Q: What surface of the target does this binder cover?

A: It covers the edge of a beta sheet, and a largely hydrophobic patch beside it, on type II secretion system protein I from Aquisalinus. All structures and binding effects here are computed, not measured.

Q: The target sequence is: MAILSTAIAGALVLMTNQVSAAGDIERRLVAGIVAENVLVEAMASPAPPDLGTETGVEQMGGTDWAWSRVTAETPVESMVRISVDVREEGGEQVIRSLTAFKAVQ

The 90-residue minibinder starts as: SSDIAKKLKKILKKMLKAFEKQGGGGQGYLIIEVDEDDEEDLDEEERELLEELAAIIAAFIMKLFEKGASPEEVEEEAEELLEALLEAIA

Backbone model:
């Protein structure tokens, strides 16, 4: 009984882990799309983005994604750095992070 | 420090790969994905230096592209710039 119960518990954990892994892959893909959208929106704007931090939430793939976008100066006067971090709303872990170096006039 | 050198070399590899994937970055930008190792164990001054050097290299890569450099030429010239920057801060 004890050995059999341990084997059943192990099989259930393994099955649960496989479902979780597939969900994690989908979540990372969706977070990456959110990060790209937030980044592209800043780069496509006709006005140069303001220096500093902006934040927001975007719903995608059935999840609310909290994002932050930091626009900062660089030593190259004609260039800014734009960094986007994406995490699940209410979560602490950054799921995806993208950085763009953009030429400005 | 040697930690900055290792991290900057990793960032350069990401930039070169992104450059190839983005078709030479024809819209005046270069995008890389940052992971937790890229700034791990750096204090604030080291992190700021890493970010500044990365921006200099990114600008150089994009300028070479504007001049019509091939991916191979971009890689060679960017690696030379990297070594020169590392010597300058040694």
């Amino acid at each position: 009984m004890a050995i059999l119960s341990t084997a059943i518990a192990g099989a259930l954990v393994l099955m649960t882990n496989q479902v979780s892994a597939a969900g994690d892959i989908e979540r990372r893909l969706v977070a990456g799309i959110v990060a790209e959208n937030v980044l592209v929106e800043a780069m496509a704007s006709p006005a140069p983005p303001d220096l500093g931090t902006e934040t927001g939430v975007e719903q995608m793939g059935g999840t609310d994604w909290a994002w932050s976008r930091v626009t900062a100066e660089t030593p190259v006067e004609s260039m800014v750095r734009i960094s986007v971090d994406v995490r699940e709303e209410g979560g602490e872990q950054v799921i995806r992070s993208l950085t763009a170096f953009k030429a400005v006039q | 420090s040697s930690d900055i050198a290792k991290k900057l070399k990793k960032i350069l590899k990401k930039m070169l790969k992104a450059f190839e994937k983005q078709g030479g970055g024809g819209q005046g930008y270069l995008i890389i994905e940052v992971d937790e190792d890229d700034e791990e164990d750096l204090d604030e001054e080291e992190r700021e230096l890493l970010e500044e050097l990365a921006a200099i290299i990114a600008a150089f890569i994009m300028k070479l592209f504007e001049k019509g450099a091939s991916p191979e030429e971009v890689e060679e010239e960017a690696e030379e710039l990297l070594e020169a920057l590392l010597e300058a801060i040694a």

How do they meet?

A: Binder Gly28, Leu30, Ile32 and Val34 form backbone hydrogen bonds with target Ala103, Phe101, Thr99 and Ser97, respectively, extending the sheet. The binder's first and third helices lie against target Phe101. This is the initial working design.

Q: Do asparagine in place of Ile31 and leucine in place of Ala55 sacrifice the binder's affinity?

A: Yes, predicted affinity falls sharply, with no reliable docking. Strand residue Ile31 originally touches target Leu39 and Ala100, while Ala55, in the third helix, meets target Thr74 and Phe101. Either added polarity or added bulk could be responsible.

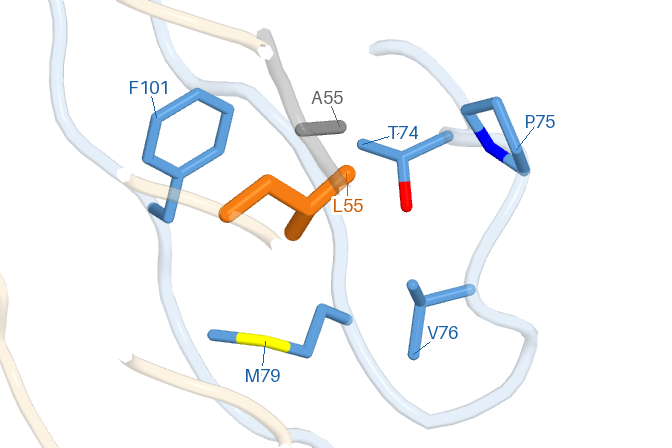
Leucine in place of Ala55 near target Thr74 and Phe101, with the old side chain gray, the new orange and target residues blue. Each close-up shows one of several predicted models, with close polar atoms joined by dashes; the text follows the consensus of the predictions, so the two can differ.

Q: Is binding lower or higher with glutamine in place of Ile32 and methionine in place of Glu52?

A: Much lower in the prediction, and the binder's placement becomes uncertain. Glutamine may support strand pairing less well than isoleucine, while methionine removes a charge beside target Pro75.

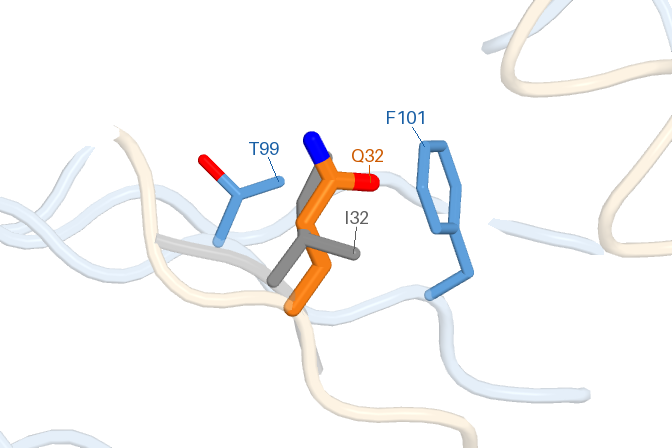
Glutamine in place of Ile32, near target Thr99 and Phe101.

Q: Are alanine in place of Met15 and leucine in place of Ile31 deleterious?

A: Yes, severely in the model, which finds no convincing complex. Alanine probably cannot reach target Phe101 from the first helix as methionine does, and leucine changes the shape presented to target Leu39.

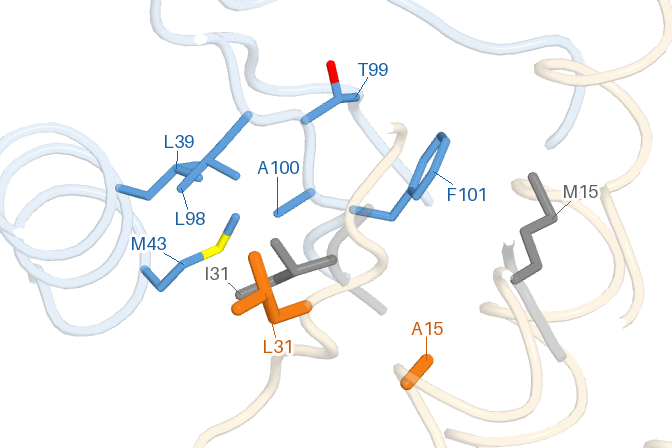
Alanine in place of Met15 and leucine in place of Ile31, near target Leu39 and Phe101.

Q: Do lysine in place of Glu33 and glutamine in place of Ala58 compromise recognition?

A: Yes, predicted recognition suffers greatly, leaving no dependable arrangement. Lysine reverses the charge that pairs with target Arg96, and glutamine may crowd target Phe101 where alanine fits.

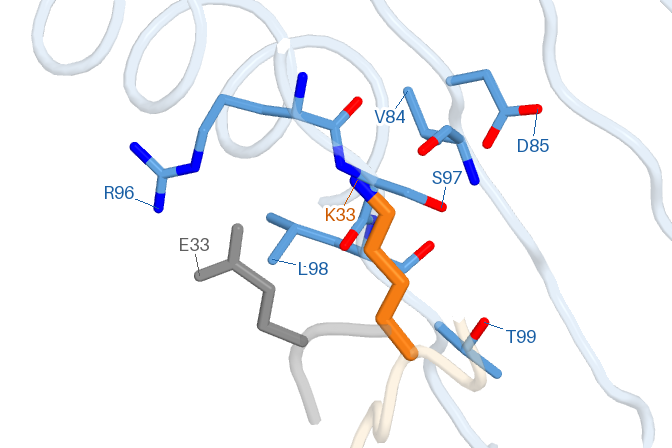
Lysine in place of Glu33, overlaid on the earlier pose near target Arg96 and Leu98.

Q: Does the mutant with isoleucine in place of Leu30 and leucine in place of Ile32 outperform the working design?

A: No, it is predicted to underperform. Both backbone bonds survive, and binder Ile30 and Ala54 gain packing against target Phe101, but binder Ile31 loses target Ala100. Side-chain shape seems to matter even when hydrophobicity is kept.

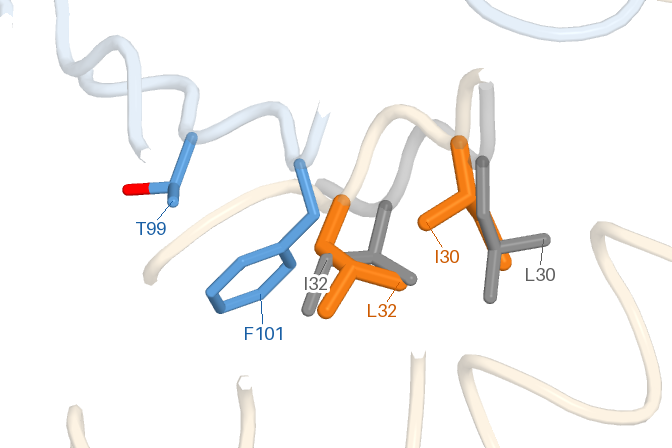
Isoleucine in place of Leu30 and leucine in place of Ile32, near target Thr99 and Phe101, with the old binder overlaid on the new pose.

Q: Do threonine in place of Ile31 and serine in place of Ala58 sacrifice binding strength?

A: Yes, computed strength drops steeply, and docking is uncertain. Both introduce hydroxyls at hydrophobic contacts, by target Leu39 and Phe101 respectively, where burying them may be costly.

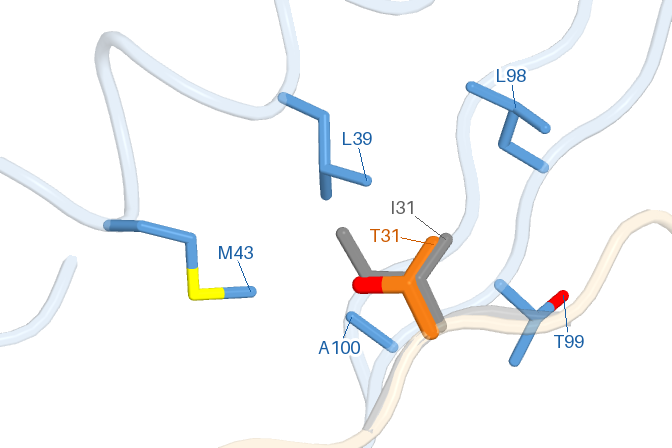
Threonine in place of Ile31, near target Leu39 and Ala100.

Q: Is binding lower or higher with aspartate in place of Glu52 and leucine in place of Met62?

A: Higher, as modelled, so this becomes the working design. Asp52 still touches target Pro75, while Leu62 only grazes target Met79 and Phe101, against which methionine packs. Binder Ala54 gains target Phe101 and binder Ala58 gains target Met79, so the shorter side chains may let the third helix settle closer.

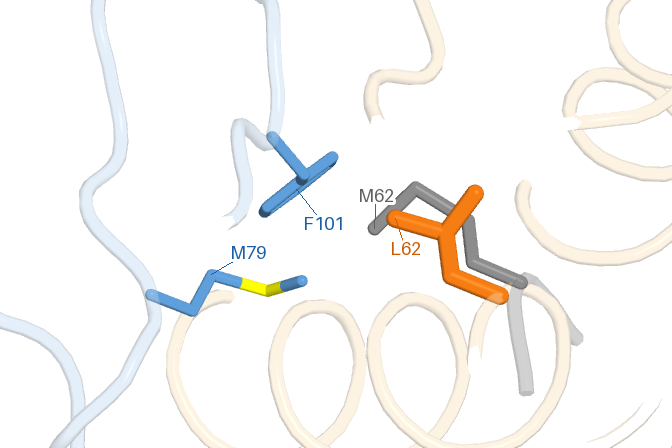
Leucine in place of Met62, near target Met79 and Phe101.

Q: Are glutamine in place of Lys7 and threonine in place of Ile31 deleterious?

A: Yes, predicted binding weakens. Position 7, in the first helix, makes no lasting target contact either way. Thr31 keeps target Leu39 but loses target Met43 and Ala100, and binder Ala58 loses target Met79. Neither mutation can be blamed alone.

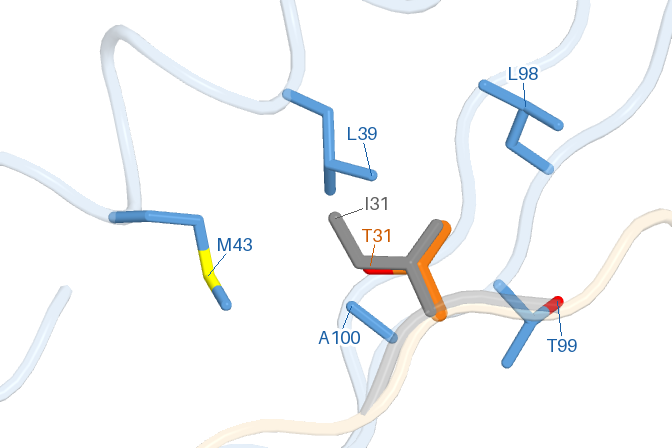
Threonine in place of Ile31, near target Leu39, Met43 and Ala100.

Q: Do leucine in place of Ile32 and glutamate in place of Ile56 compromise recognition?

A: Yes, modelled recognition is far poorer. Leu32 keeps its backbone bond and reaches target Phe101, but binder Ile31 again loses target Ala100. Position 56 only brushes the target either way, so glutamate might instead disturb the third helix's packing within the binder.

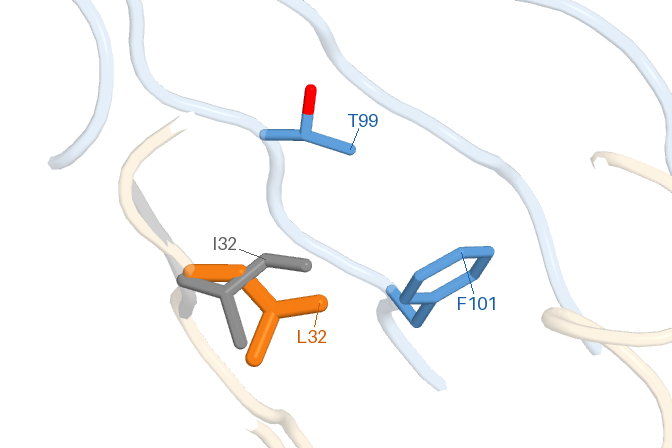
Leucine in place of Ile32, near target Thr99 and Phe101.

Q: Does the mutant with threonine in place of Leu30 and arginine in place of Glu33 beat the working design?

A: No, its predicted binding falls far behind. The binder shifts, and position 30 loses its backbone bond. Arg33 pairs with target Glu36, replacing glutamate's salt bridges to target Arg28 and Arg96, which suggests that charge helps align the strand.

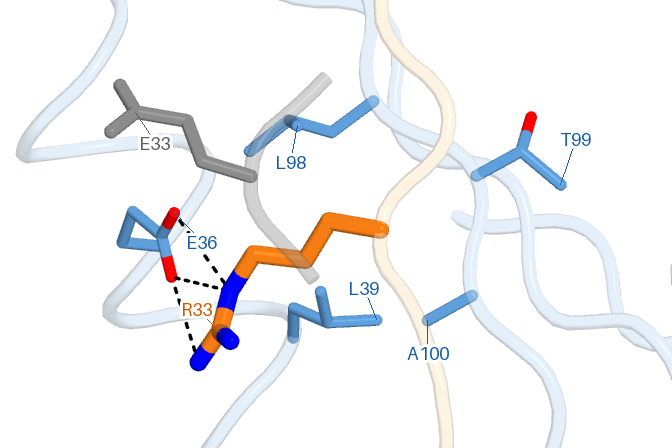
Arginine in place of Glu33, near target Glu36 and Leu98, with the old binder overlaid on the new pose.

Q: Do phenylalanine in place of Leu30 and proline in place of Ile32 sacrifice strength?

A: Yes, a large loss is predicted. Their backbone bonds to target Phe101 and Thr99 disappear, and binder Val34 pairs with the latter instead. Proline lacks an amide hydrogen, which plausibly pushes the strand out of register.

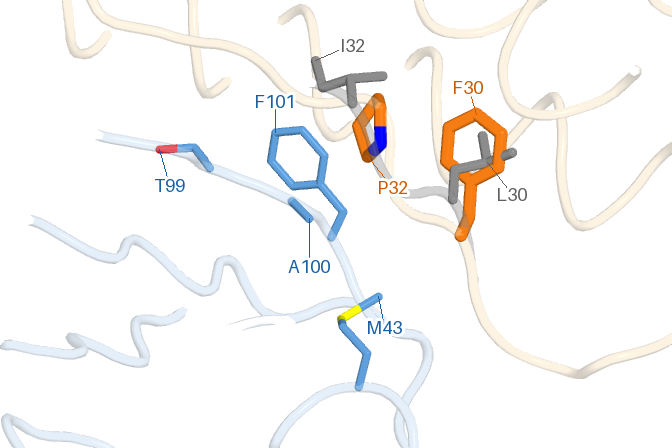
Phenylalanine in place of Leu30 and proline in place of Ile32, near target Ala100 and Phe101, with the old binder overlaid on the new pose.

Q: Is binding lower or higher with glutamate in place of Met15 and threonine in place of Ile32?

A: Far lower, as computed. Thr32 keeps its backbone bond, but Glu15 loses most of methionine's contact with target Phe101, and binder Ile31 loses target Met43. Polar groups probably suit that aromatic ring's surroundings poorly.

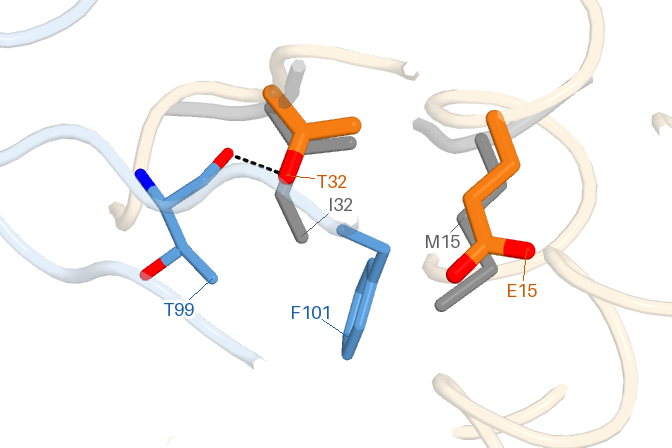
Glutamate in place of Met15 and threonine in place of Ile32, near target Thr99 and Phe101.

Q: Are histidine in place of Tyr29 and proline in place of the binder's Glu36 deleterious?

A: No, they are predicted to be advantageous, and both join the working design. On the strand, His29 retains tyrosine's contacts with target Met43 and Lys102. In the second helix, Pro36 meets target Val94, whereas glutamate has no steady partner. That added packing may help, though neither mutation is tested alone.

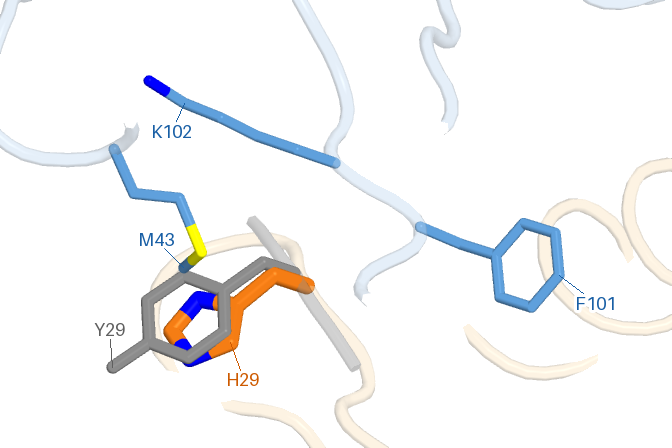
Histidine in place of Tyr29, near target Met43 and Lys102.

Q: Do glutamine in place of Leu30 and asparagine in place of Glu33 compromise recognition?

A: Yes, badly in the prediction, with no trustworthy placement. Asparagine cannot form salt bridges with target Arg28 and Arg96, and glutamine may be too polar beside target Phe101.

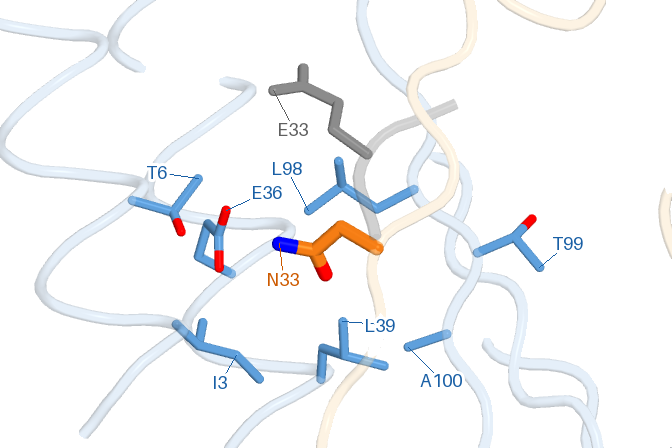
Asparagine in place of Glu33, near target Glu36 and Leu98.

Q: Does the mutant with alanine in place of Leu30 and arginine in place of Ala55 outperform the working design?

A: No, it is modelled as far worse, without a clear binding mode. Alanine strips hydrophobic bulk from the strand, while arginine probably overfills the space by target Thr74 and Phe101.

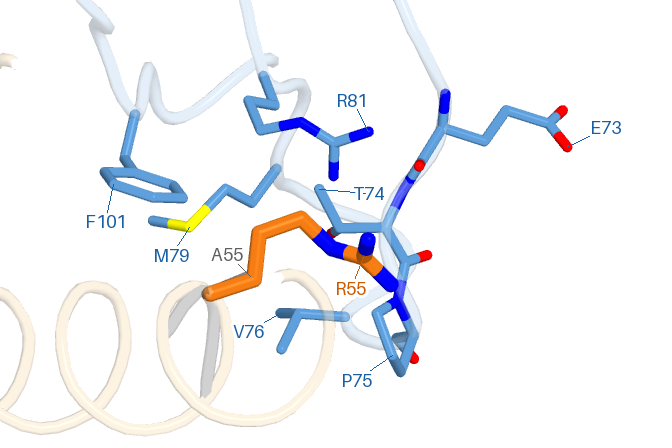
Arginine in place of Ala55, overlaid on the earlier pose near target Thr74 and Phe101.

Q: Do asparagine in place of Gly28 and threonine in place of Ile31 sacrifice strength?

A: No, predicted strength is about preserved, though neither is carried forward. Loop residue Asn28 keeps the backbone bond to target Ala103. Thr31 loses target Met43 but holds target Leu39 and Ala100. Threonine is thus tolerable here, so its earlier losses may reflect the accompanying mutations or background.

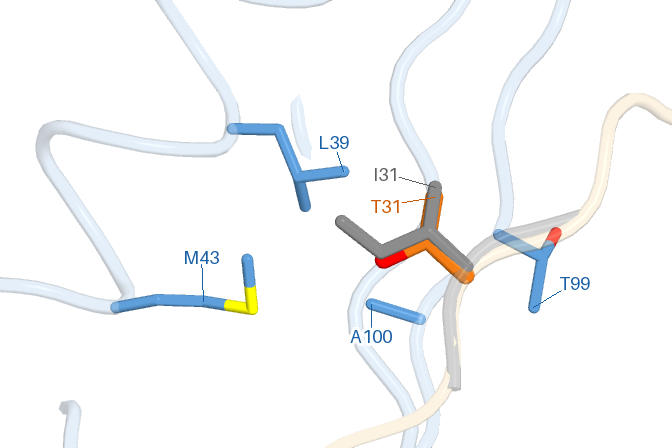
Threonine in place of Ile31, near target Leu39, Met43 and Ala100.

Q: Is binding lower or higher with serine in place of Ala18 and tyrosine in place of Phe65?

A: Neither; predicted binding is essentially the same, and the working design stands. These helical positions make no persistent target contact before or after.

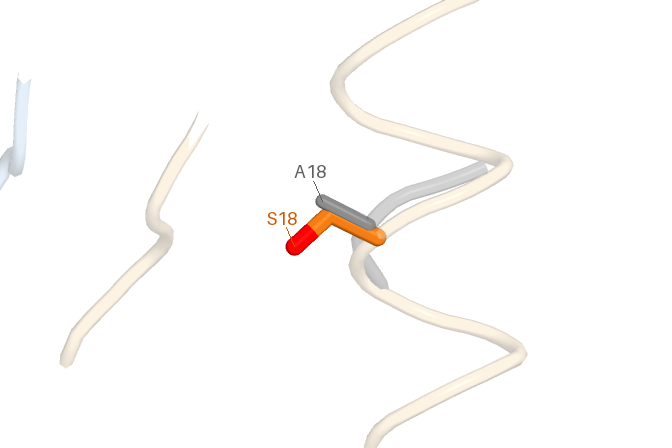
Serine in place of Ala18, with no target residue near enough to show.

Q: Are leucine in place of Ala55 and isoleucine in place of Ala59 deleterious?

A: Yes, strongly in the model, which yields no reliable complex. These alanines nestle against target Thr74, Val76, Met79 and Phe101, so larger side chains probably wedge the third helix away.

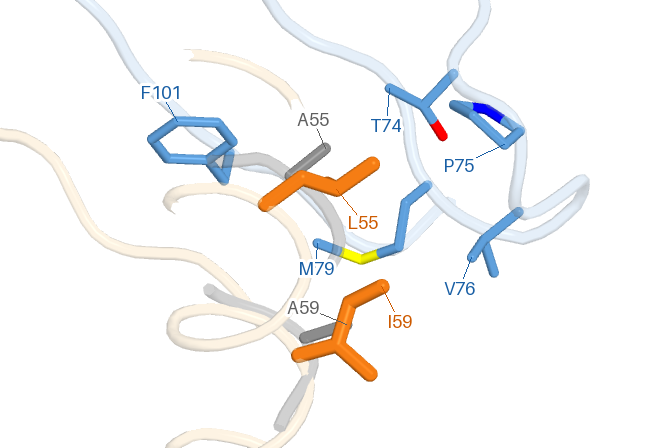
Leucine in place of Ala55 and isoleucine in place of Ala59, near target Thr74, Val76, Met79 and Phe101.

Q: Which design is best overall?

A: The one carrying Asp52, Leu62, His29 and Pro36. It has a confidently modelled interface and is predicted to bind far better than the start.

Its sequence is: SSDIAKKLKKILKKMLKAFEKQGGGGQGHLIIEVDPDDEEDLDEEERELLEDLAAIIAAFILKLFEKGASPEEVEEEAEELLEALLEAIA

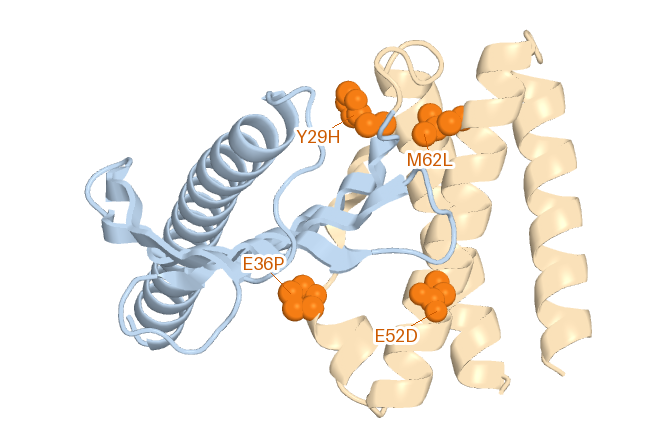
The final complex, with the target pale blue, the binder pale orange and mutated side chains as orange spheres.

Q: What does this target want from a binder?

A: The predictions favor backbone pairing through binder positions 28, 30, 32 and 34, with leucine at 30 and isoleucine at 32. They favor Ile31 against target Leu39, Met43 and Ala100, and an acidic residue at 33 for target Arg28 and Arg96. Around target Phe101 and Met79, they favor the binder's long, hydrophobic Met15 and small alanines at 54, 55, 58 and 59. Binder Asp52 with Leu62, and His29 with Pro36, help as pairs.

Since every mutant changes two residues, individual preferences remain inferences. The predictions argue against proline within the paired strand, positive charge at 33, polar replacements at 15, 30 or 32, and bulk on the third helix's alanine face.